Biochemist: The target is a DUF2190 domain-containing protein from Actinomycetes: MSNPTFSLGELTRKAGKPVEKFRLVKETEGKIEHAGAEDFPFGVITEAAAPQTGPEDNVLAHGLPEIVRVGTTQRVVNIATDDVITAGAVVYAAADGKVSDQGSIKVGIADRAVKNGLVRVHLFHPSIFAPTAGSPAPTPAEN

The starting minibinder is: SMSRYEIEFMFLIIRDYLENGEDLDNLRIIIRNFLKQYSRRDVRRLHRYMLQNRRVRRFFEQFLRDNGYGFALQ

In silico complex, binder last:
Amino acid sequence: MSNPTFSLGELTRKAGKPVEKFRLVKETEGKIEHAGAEDFPFGVITEAAAPQTGPEDNVLAHGLPEIVRVGTTQRVVNIATDDVITAGAVVYAAADGKVSDQGSIKVGIADRAVKNGLVRVHLFHPSIFAPTAGSPAPTPAEN
Amino acid sequence: SMSRYEIEFMFLIIRDYLENGEDLDNLRIIIRNFLKQYSRRDVRRLHRYMLQNRRVRRFFEQFLRDNGYGFALQ
């Protein structure tokens, strides 16, 4: 397999909210925030970032950059989790950009068991996250 | 059931482990735990996809024999 696609899969984005390293993120209006359990992730970050929130902020008073690199292609990456996860488990999007061993949106396969709140994940390519059946969203309420 | 993307992705994980000389004992753990979540039909579907690559096929078929998945070979 060609390597260039994986080595070119990082993009830069502004943080729209404070984000922590090792989290899945979604993109809203060109900026990123932590993905939730029902979000299809845009990608993963390995560095923290936060927006400049007002003219009185001492430009990143907390020392965080506003711009962060986002990994958007298949990769092996550590992601935060609150769960016990074993190698080979399918992992799912969870709250706050974390992953879980339960959920509705599969994001990857664990490479190793969780260690210190981080699980090493073979992260699916972002195009895989989007549901192929997604979306025409009919409205039938079933009793 | 195992999606087409999960099938393709497991193939890539196996291939990458084999190509990079990664720890095959850990790979076997990954595959064993992964397959616990899926049906016999899904294991057959995965095996069928592995046939496209001789190195992956050899490894995966031996894994199936060694781990109680012989049904998927025929």
């Amino acid at each position: 397999m060609s390597n260039p696609t994986f080595s070119l899969g990082e993009l830069t984005r502004k943080a729209g909210k404070p984000v922590e390293k090792f989290r899945l993120v979604k993109e809203t209006e060109g900026k990123i925030e932590h993905a939730g359990a029902e979000d299809f992730p845009f990608g993963v970050i390995t560095e923290a970032a936060a927006p400049q929130t007002g003219p009185e902020d001492n430009v990143l008073a907390h020392g965080l950059p506003e711009i962060v690199r986002v990994g958007t292609t298949q990769r092996v990456v550590n992601i935060a989790t609150d769960d016990v996860i074993t190698a080979g488990a399918v992992v799912y999007a969870a709250a706050d950009g974390k992953v879980s061993d339960q959920g509705s949106i599969k994001v990857g396969i664990a490479d190793r068991a969780v260690k210190n709140g981080l699980v090493r994940v073979h992260l699916f390519h972002p195009s895989i996250f989007a549901p192929t059946a997604g979306s025409p969203a009919p409205t039938p309420a079933e009793n | 059931s195992m999606s087409r993307y999960e099938i393709e992705f497991m193939f890539l994980i196996i291939r990458d482990y084999l190509e990079n000389g990664e720890d095959l004992d850990n790979l076997r753990i990954i595959i064993r735990n992964f397959l616990k979540q899926y049906s016999r039909r899904d294991v057959r579907r995965l095996h069928r996809y592995m046939l496209q690559n001789r190195r992956v096929r050899r490894f995966f078929e031996q894994f199936l024999r060694d781990n109680g998945y012989g049904f998927a070979l025929q």

Structural biologist: All structures here are computed, so every binding effect is a prediction, not a measurement.

Biochemist: Take Y5L+N33F. The binder's Tyr5, in helix 1, rests on target Ile128, while its Asn33, in helix 2, touches target Gly88 and hydrogen-bonds to the Ala87 backbone. What is the predicted effect on binding?

Structural biologist: Decline, and a large one. No reliable pose emerges. Phenylalanine cannot make asparagine's hydrogen bond, and leucine offers less surface than tyrosine, but either could be responsible. We keep the starting sequence as the working design.

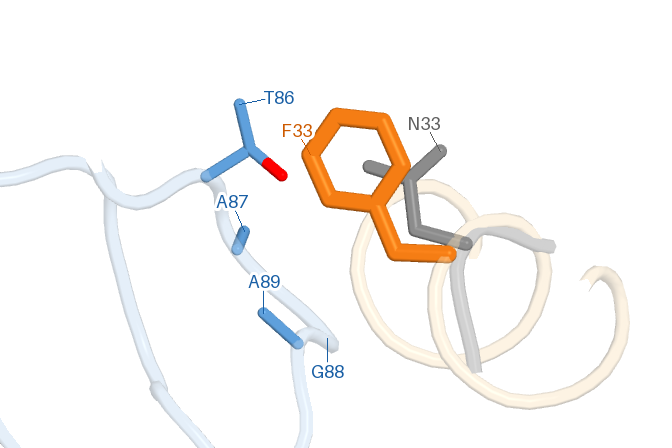
N33F overlaid on the earlier pose near target Ala87 and Gly88, with the old side chain gray, the new one orange and target residues blue. These views use one predicted model apiece and draw its polar contacts as dashes; some don't hold up in repeat predictions, and the text doesn't count them.

Biochemist: The binder's Phe9, in helix 1, sits against target Gln74, Ile109, His122, Leu123 and Phe124. Is F9Y predicted to improve binding?

Structural biologist: Yes, and it becomes the working design. The pose shifts: Tyr9 keeps only Gln74 and Phe124 from that set but hydrogen-bonds to the target's His125 backbone, and binder Asn26 gains contact with target Arg112. The added hydroxyl probably helps by finding a polar partner beside the hydrophobic patch.

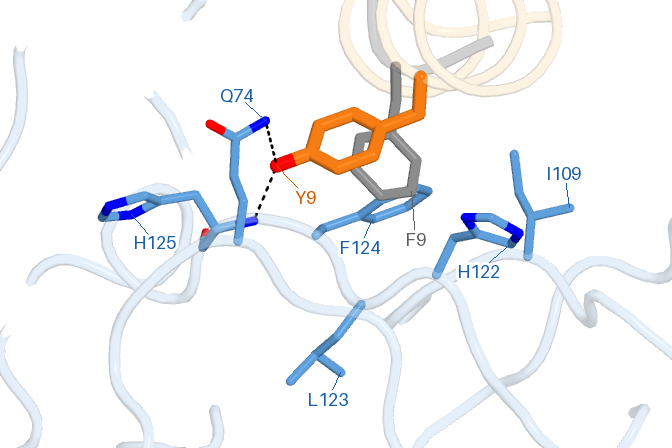
F9Y with target Gln74, Ile109, His122, Phe124 and His125.

Biochemist: Met2, in the binder's opening loop, has no lasting target contact. Can M2R out-bind the working design in the models?

Structural biologist: No, it falls short. Arg2 lies near target Lys106, and the pose moves, separating binder Asn26 from target Arg112 and binder Phe34 from target Val90. Repulsion between the positive charges is the likely cause.

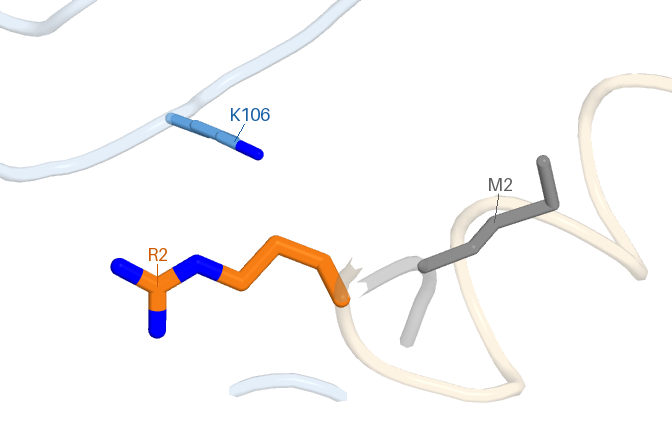
M2R near target Lys106, with the old binder overlaid on the new pose.

Biochemist: Met50, in binder helix 3, also makes no regular contact. What binding do you expect from M50L?

Structural biologist: Likely comparable to the working design, which stays. Leu50 is off the interface too, so exchanging these hydrophobic side chains presumably changes little for the target.

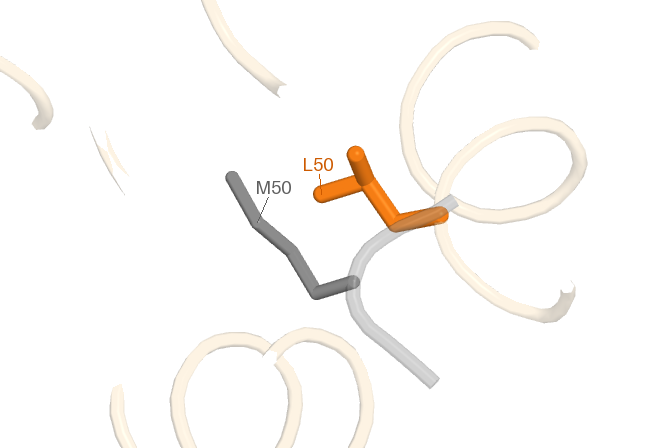
M50L, with no target residue close enough to draw.

Biochemist: In Y5F+F34T, the binder's Tyr5 starts against target Ile128, and its Phe34, in helix 2, against target Gly88, Val90 and Ile109. What happens to the predicted strength of the complex?

Structural biologist: It weakens greatly. In a shifted pose, Phe5 meets target His125, and Thr34 only grazes Gly88 and Ile109. Binder Glu6 and Ile13 lose their packing on target Lys106 and Ile109, respectively, despite gains elsewhere, including a salt bridge from binder Glu22 to target Arg120. Threonine looks too small to replace the ring, though this pair cannot establish that.

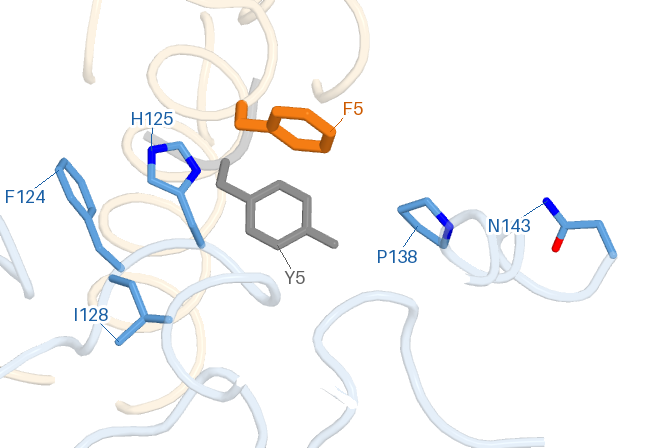
Y5F with target Phe124, His125 and Ile128.

Biochemist: Now S1E+E6V. The binder's terminal Ser1 brushes target Lys106, while Glu6, in helix 1, lies against that lysine and forms a salt bridge with it. A verdict on the predicted effect?

Structural biologist: Decline. It is steep, with no dependable pose. Valine cannot form the salt bridge, and a glutamate at the chain's tip may be no substitute, but the mutations aren't tested separately.

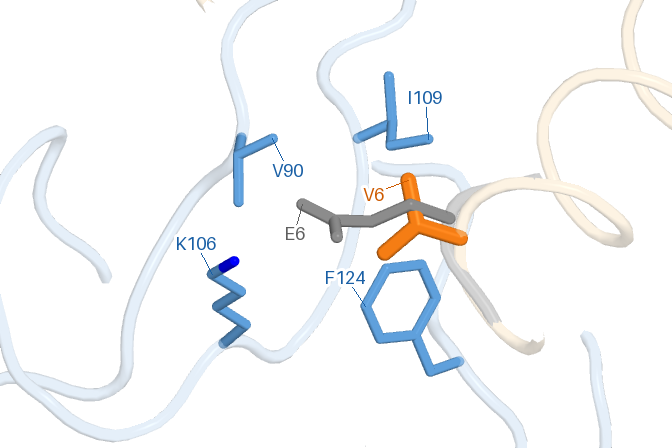
E6V overlaid on the earlier pose, with target Val90, Lys106 and Phe124.

Biochemist: Consider Y9M+N26H. Binder Tyr9 touches target Gln74 and Phe124 and bonds to the His125 backbone. Binder Asn26, in helix 2, bonds to the target's Asp111 backbone and touches Arg112. Is this a predicted improvement?

Structural biologist: Yes, and both mutations enter the working design. Met9 gives up the hydrogen bond but reaches target Ile109 and His122 alongside Gln74 and Phe124. His26 keeps asparagine's contacts and adds a hydrogen bond to Arg112. Flexible hydrophobic packing, the new polar contact or both could explain the gain.

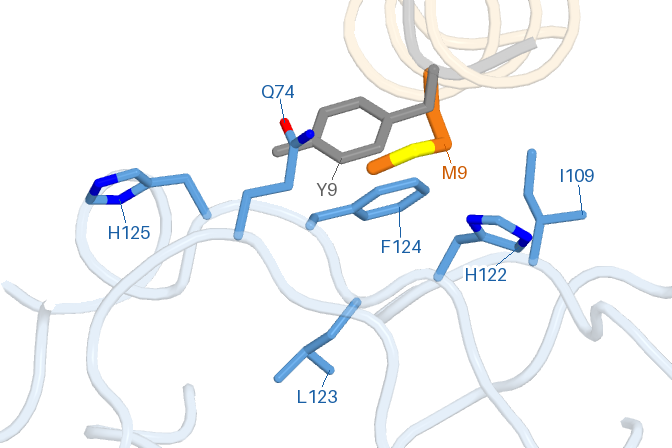
Y9M with target Gln74, Ile109, His122, Phe124 and His125.

Biochemist: His47 and Gln62, in binder helices 3 and 4, have no steady target partners. Can H47Y+Q62D beat the working design's predicted binding?

Structural biologist: No, it roughly ties, so neither is kept. The new residues also stay clear of the target, which probably explains the indifference.

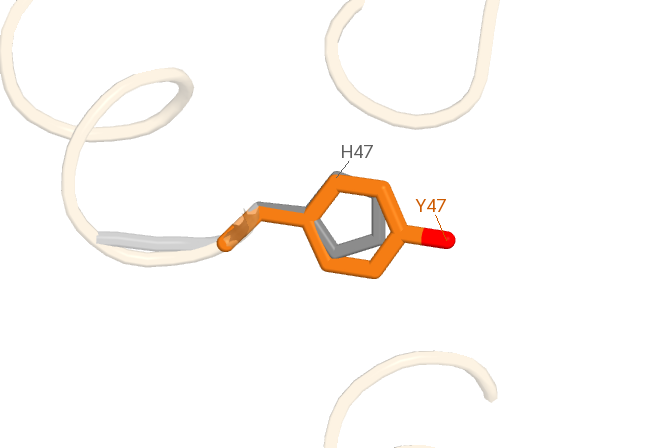
H47Y, with the old binder overlaid on the new pose and no target residue close enough to draw.

Biochemist: What is the expected outcome of F34T alone? The binder's Phe34 still covers target Gly88, Val90 and Ile109.

Structural biologist: Likely severely impaired. Thr34 and binder Gln37 both hydrogen-bond to the target's Gly88 backbone, but the ring's packing is gone. This mutation is enough by itself to cause a large loss, suggesting that polar contacts cannot replace hydrophobic coverage here.

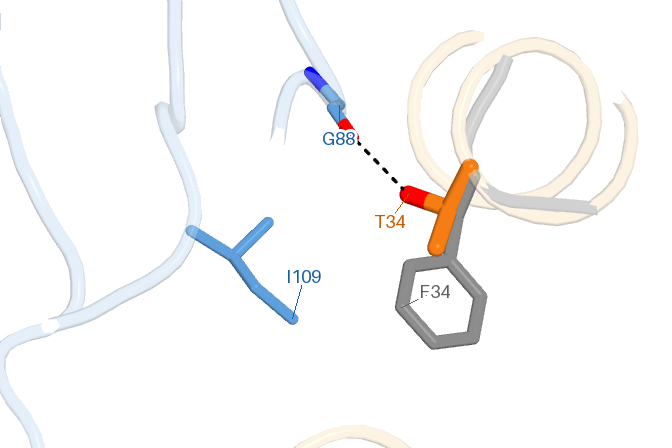
F34T with target Gly88 and Ile109, the old binder overlaid on the new pose.

Biochemist: Next is E6N+I13L. Binder Glu6 now touches target Val90 and Phe124 as well as pairing with Lys106. Binder Ile13, in helix 1, nestles against target Ile109 and His122. What does this do to the modelled complex?

Structural biologist: It weakens it sharply, leaving no trustworthy pose. Asparagine is shorter than glutamate and uncharged, while leucine branches differently from isoleucine. Lost charge pairing, altered fit or both may be involved.

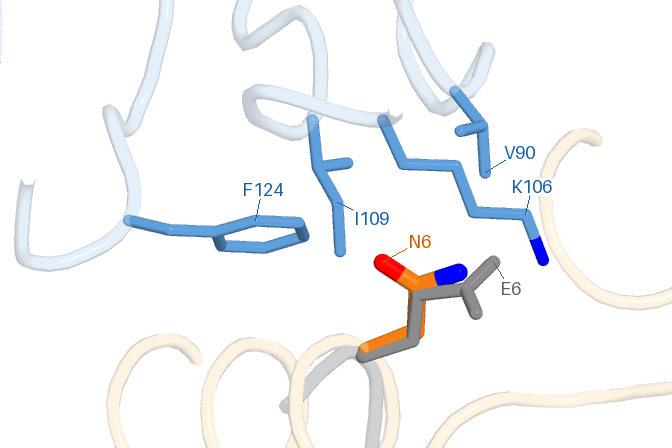
E6N overlaid on the earlier pose, with target Val90, Lys106 and Phe124.

Biochemist: E6K+F34M replaces the binder's glutamate beside target Lys106 and its ring over target Gly88, Val90 and Ile109. Your prediction?

Structural biologist: Decline, again large and without a credible pose. Lys6 would face a like charge, and methionine lacks phenylalanine's broad, flat surface. Their shares of the loss are unknown.

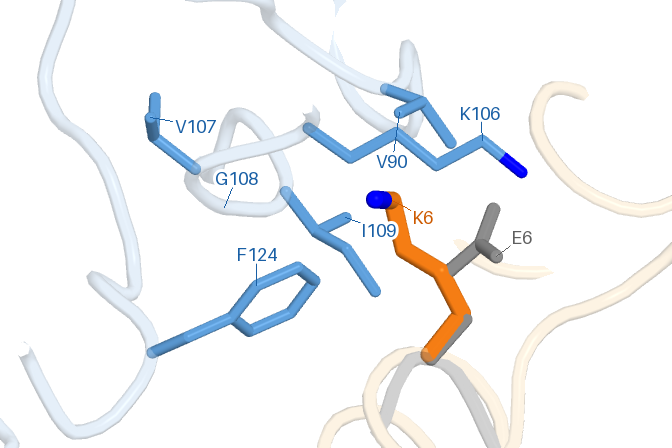
E6K overlaid on the earlier pose, with target Val90, Lys106 and Phe124.

Biochemist: In S3T+I13H, the binder's Ser3 is a loop residue without a regular partner, and its Ile13 touches target Ile109 and His122. Does predicted binding improve?

Structural biologist: No, it regresses a long way. Thr3 remains unengaged. His13 packs against and hydrogen-bonds to target Asp111 and His122, but leaves Ile109. Binder Met9 also loses Ile109, and binder Ile30 and Phe34 lose target Gly88. I suspect the polar ring disturbs the hydrophobic packing, though it isn't tested alone.

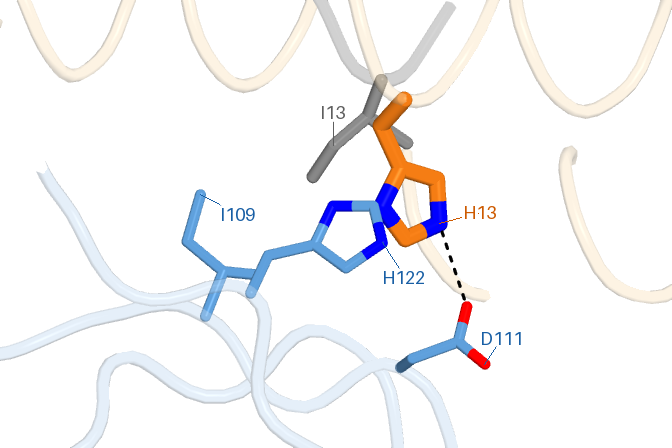
I13H with target Ile109, Asp111 and His122.

Biochemist: For M9T+Q62R, binder Met9 touches target Gln74, Ile109, His122 and Phe124, while binder Gln62 has no lasting contact. Can this out-bind the working design in the models?

Structural biologist: Yes, it can, and both mutations carry forward. Thr9 keeps those contacts except Gln74, and Arg62 stays off the interface. Binder Tyr5 gains packing on target His125 and a hydrogen bond to Ser127. The smaller residue may let helix 1 settle differently, although a contribution from Arg62 cannot be excluded.

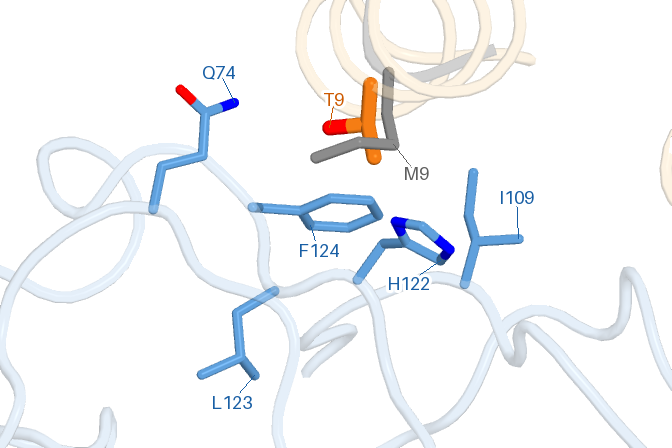
M9T with target Gln74, Ile109, His122 and Phe124.

Biochemist: What binding do you expect from E6W+T9V? Binder Glu6 contacts target Val90, Lys106 and Phe124, and binder Thr9 contacts target Ile109, His122 and Phe124.

Structural biologist: Likely much impaired, with no convincing pose. Valine is close to threonine in shape, whereas tryptophan adds bulk and removes the salt bridge. That makes position 6 the stronger suspect, but only by inference.

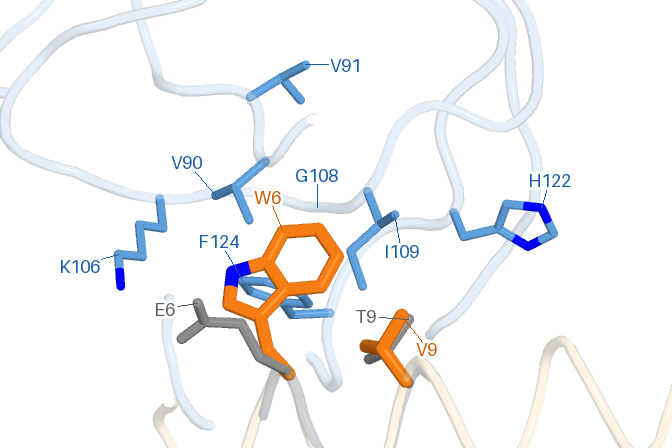
E6W+T9V overlaid on the earlier pose, with target Val90, Lys106, Ile109, His122 and Phe124.

Biochemist: With I13L+F34Y, binder Ile13 starts on target Ile109 and His122, and binder Phe34 on target Gly88, Val90 and Ile109. What happens to the complex's computed strength?

Structural biologist: It weakens. Leu13 loses Ile109, and Tyr34 loses Gly88. Binder Met10 also leaves target Ile109, and binder Tyr5 leaves target Phe124. New contacts, including a hydrogen bond from binder Tyr38 to target Lys106, apparently don't compensate. The fit around Ile109 seems sensitive even to conservative changes, though either mutation could be the cause.

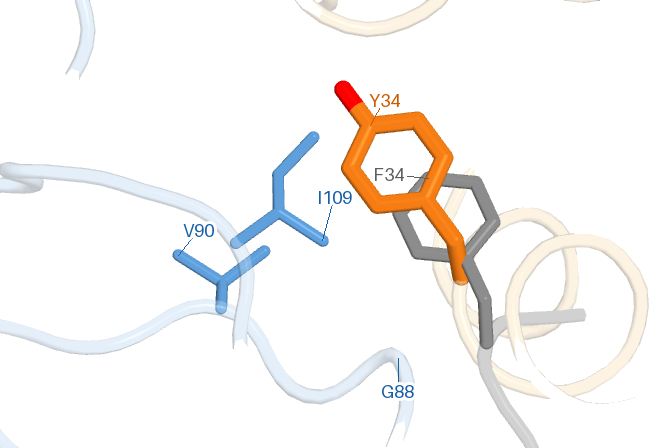
F34Y with target Gly88, Val90 and Ile109.

Biochemist: In R4K+E22Q, the binder's Arg4, in helix 1, skims target Ser127, and its loop residue Glu22 has no steady partner. A verdict on the predicted change?

Structural biologist: None, essentially, so the working design stays. Neither new residue holds a target contact, and there was probably little to lose.

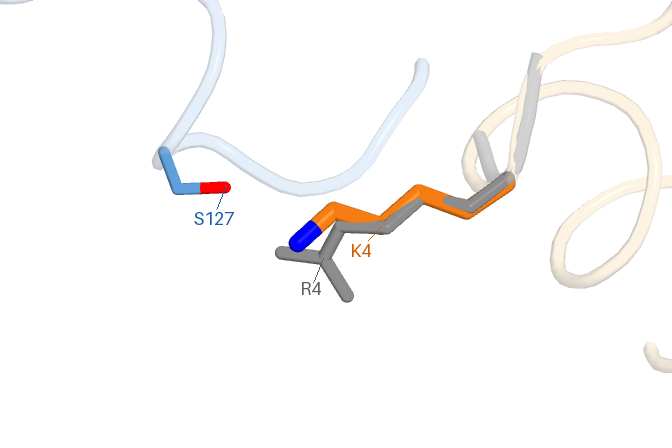
R4K near target Ser127.

Biochemist: Which design is best overall?

Structural biologist: The one carrying F9T+N26H+Q62R relative to the start. It is predicted to bind far better, with a confidently modelled interface: SMSRYEIETMFLIIRDYLENGEDLDHLRIIIRNFLKQYSRRDVRRLHRYMLQNRRVRRFFERFLRDNGYGFALQ

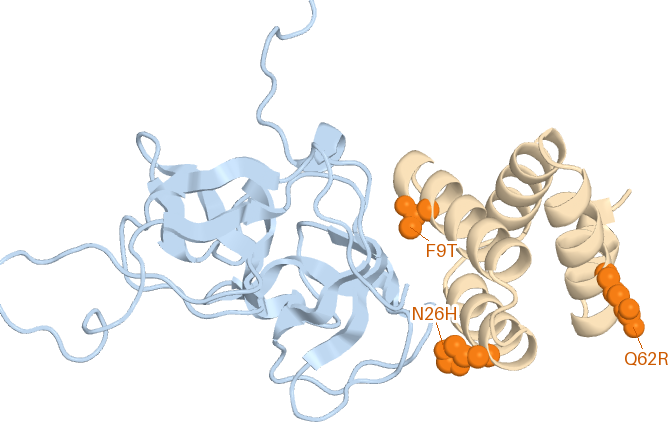
The final complex, with the target pale blue, the binder pale orange and side chains differing from the start as orange spheres.

Biochemist: What does this target want from a binder?

Structural biologist: The predictions favor hydrophobic packing bordered by polar contacts, supplied by helices 1 and 2. Binder Met10, Ile13 and Phe34 gather around target Ile109, with Phe34 also covering Gly88 and Val90. Compact Thr9 fits against target Ile109, His122 and Phe124, though larger residues are tolerated there. Binder Ile30 rests on target Gly88 and Asp111.

Around that patch, they favor acidic Glu6 facing target Lys106, and aromatic Tyr5 lying along target Phe124, His125 and Ile128 while bonding to Ser127. Binder Tyr17 hydrogen-bonds to target Asp111, binder His26 to that residue's backbone beside Arg112, and binder Asn33 to the target's Ala87 backbone.

They argue against positive charge near target Lys106 and a small polar residue at binder position 34. Every design replacing Tyr5, Glu6 or Ile13 also fares worse, though always with a second mutation present. Changes away from the interface mostly seem to matter little, and extra hydrogen bonds are not predicted to repay lost packing around target Ile109.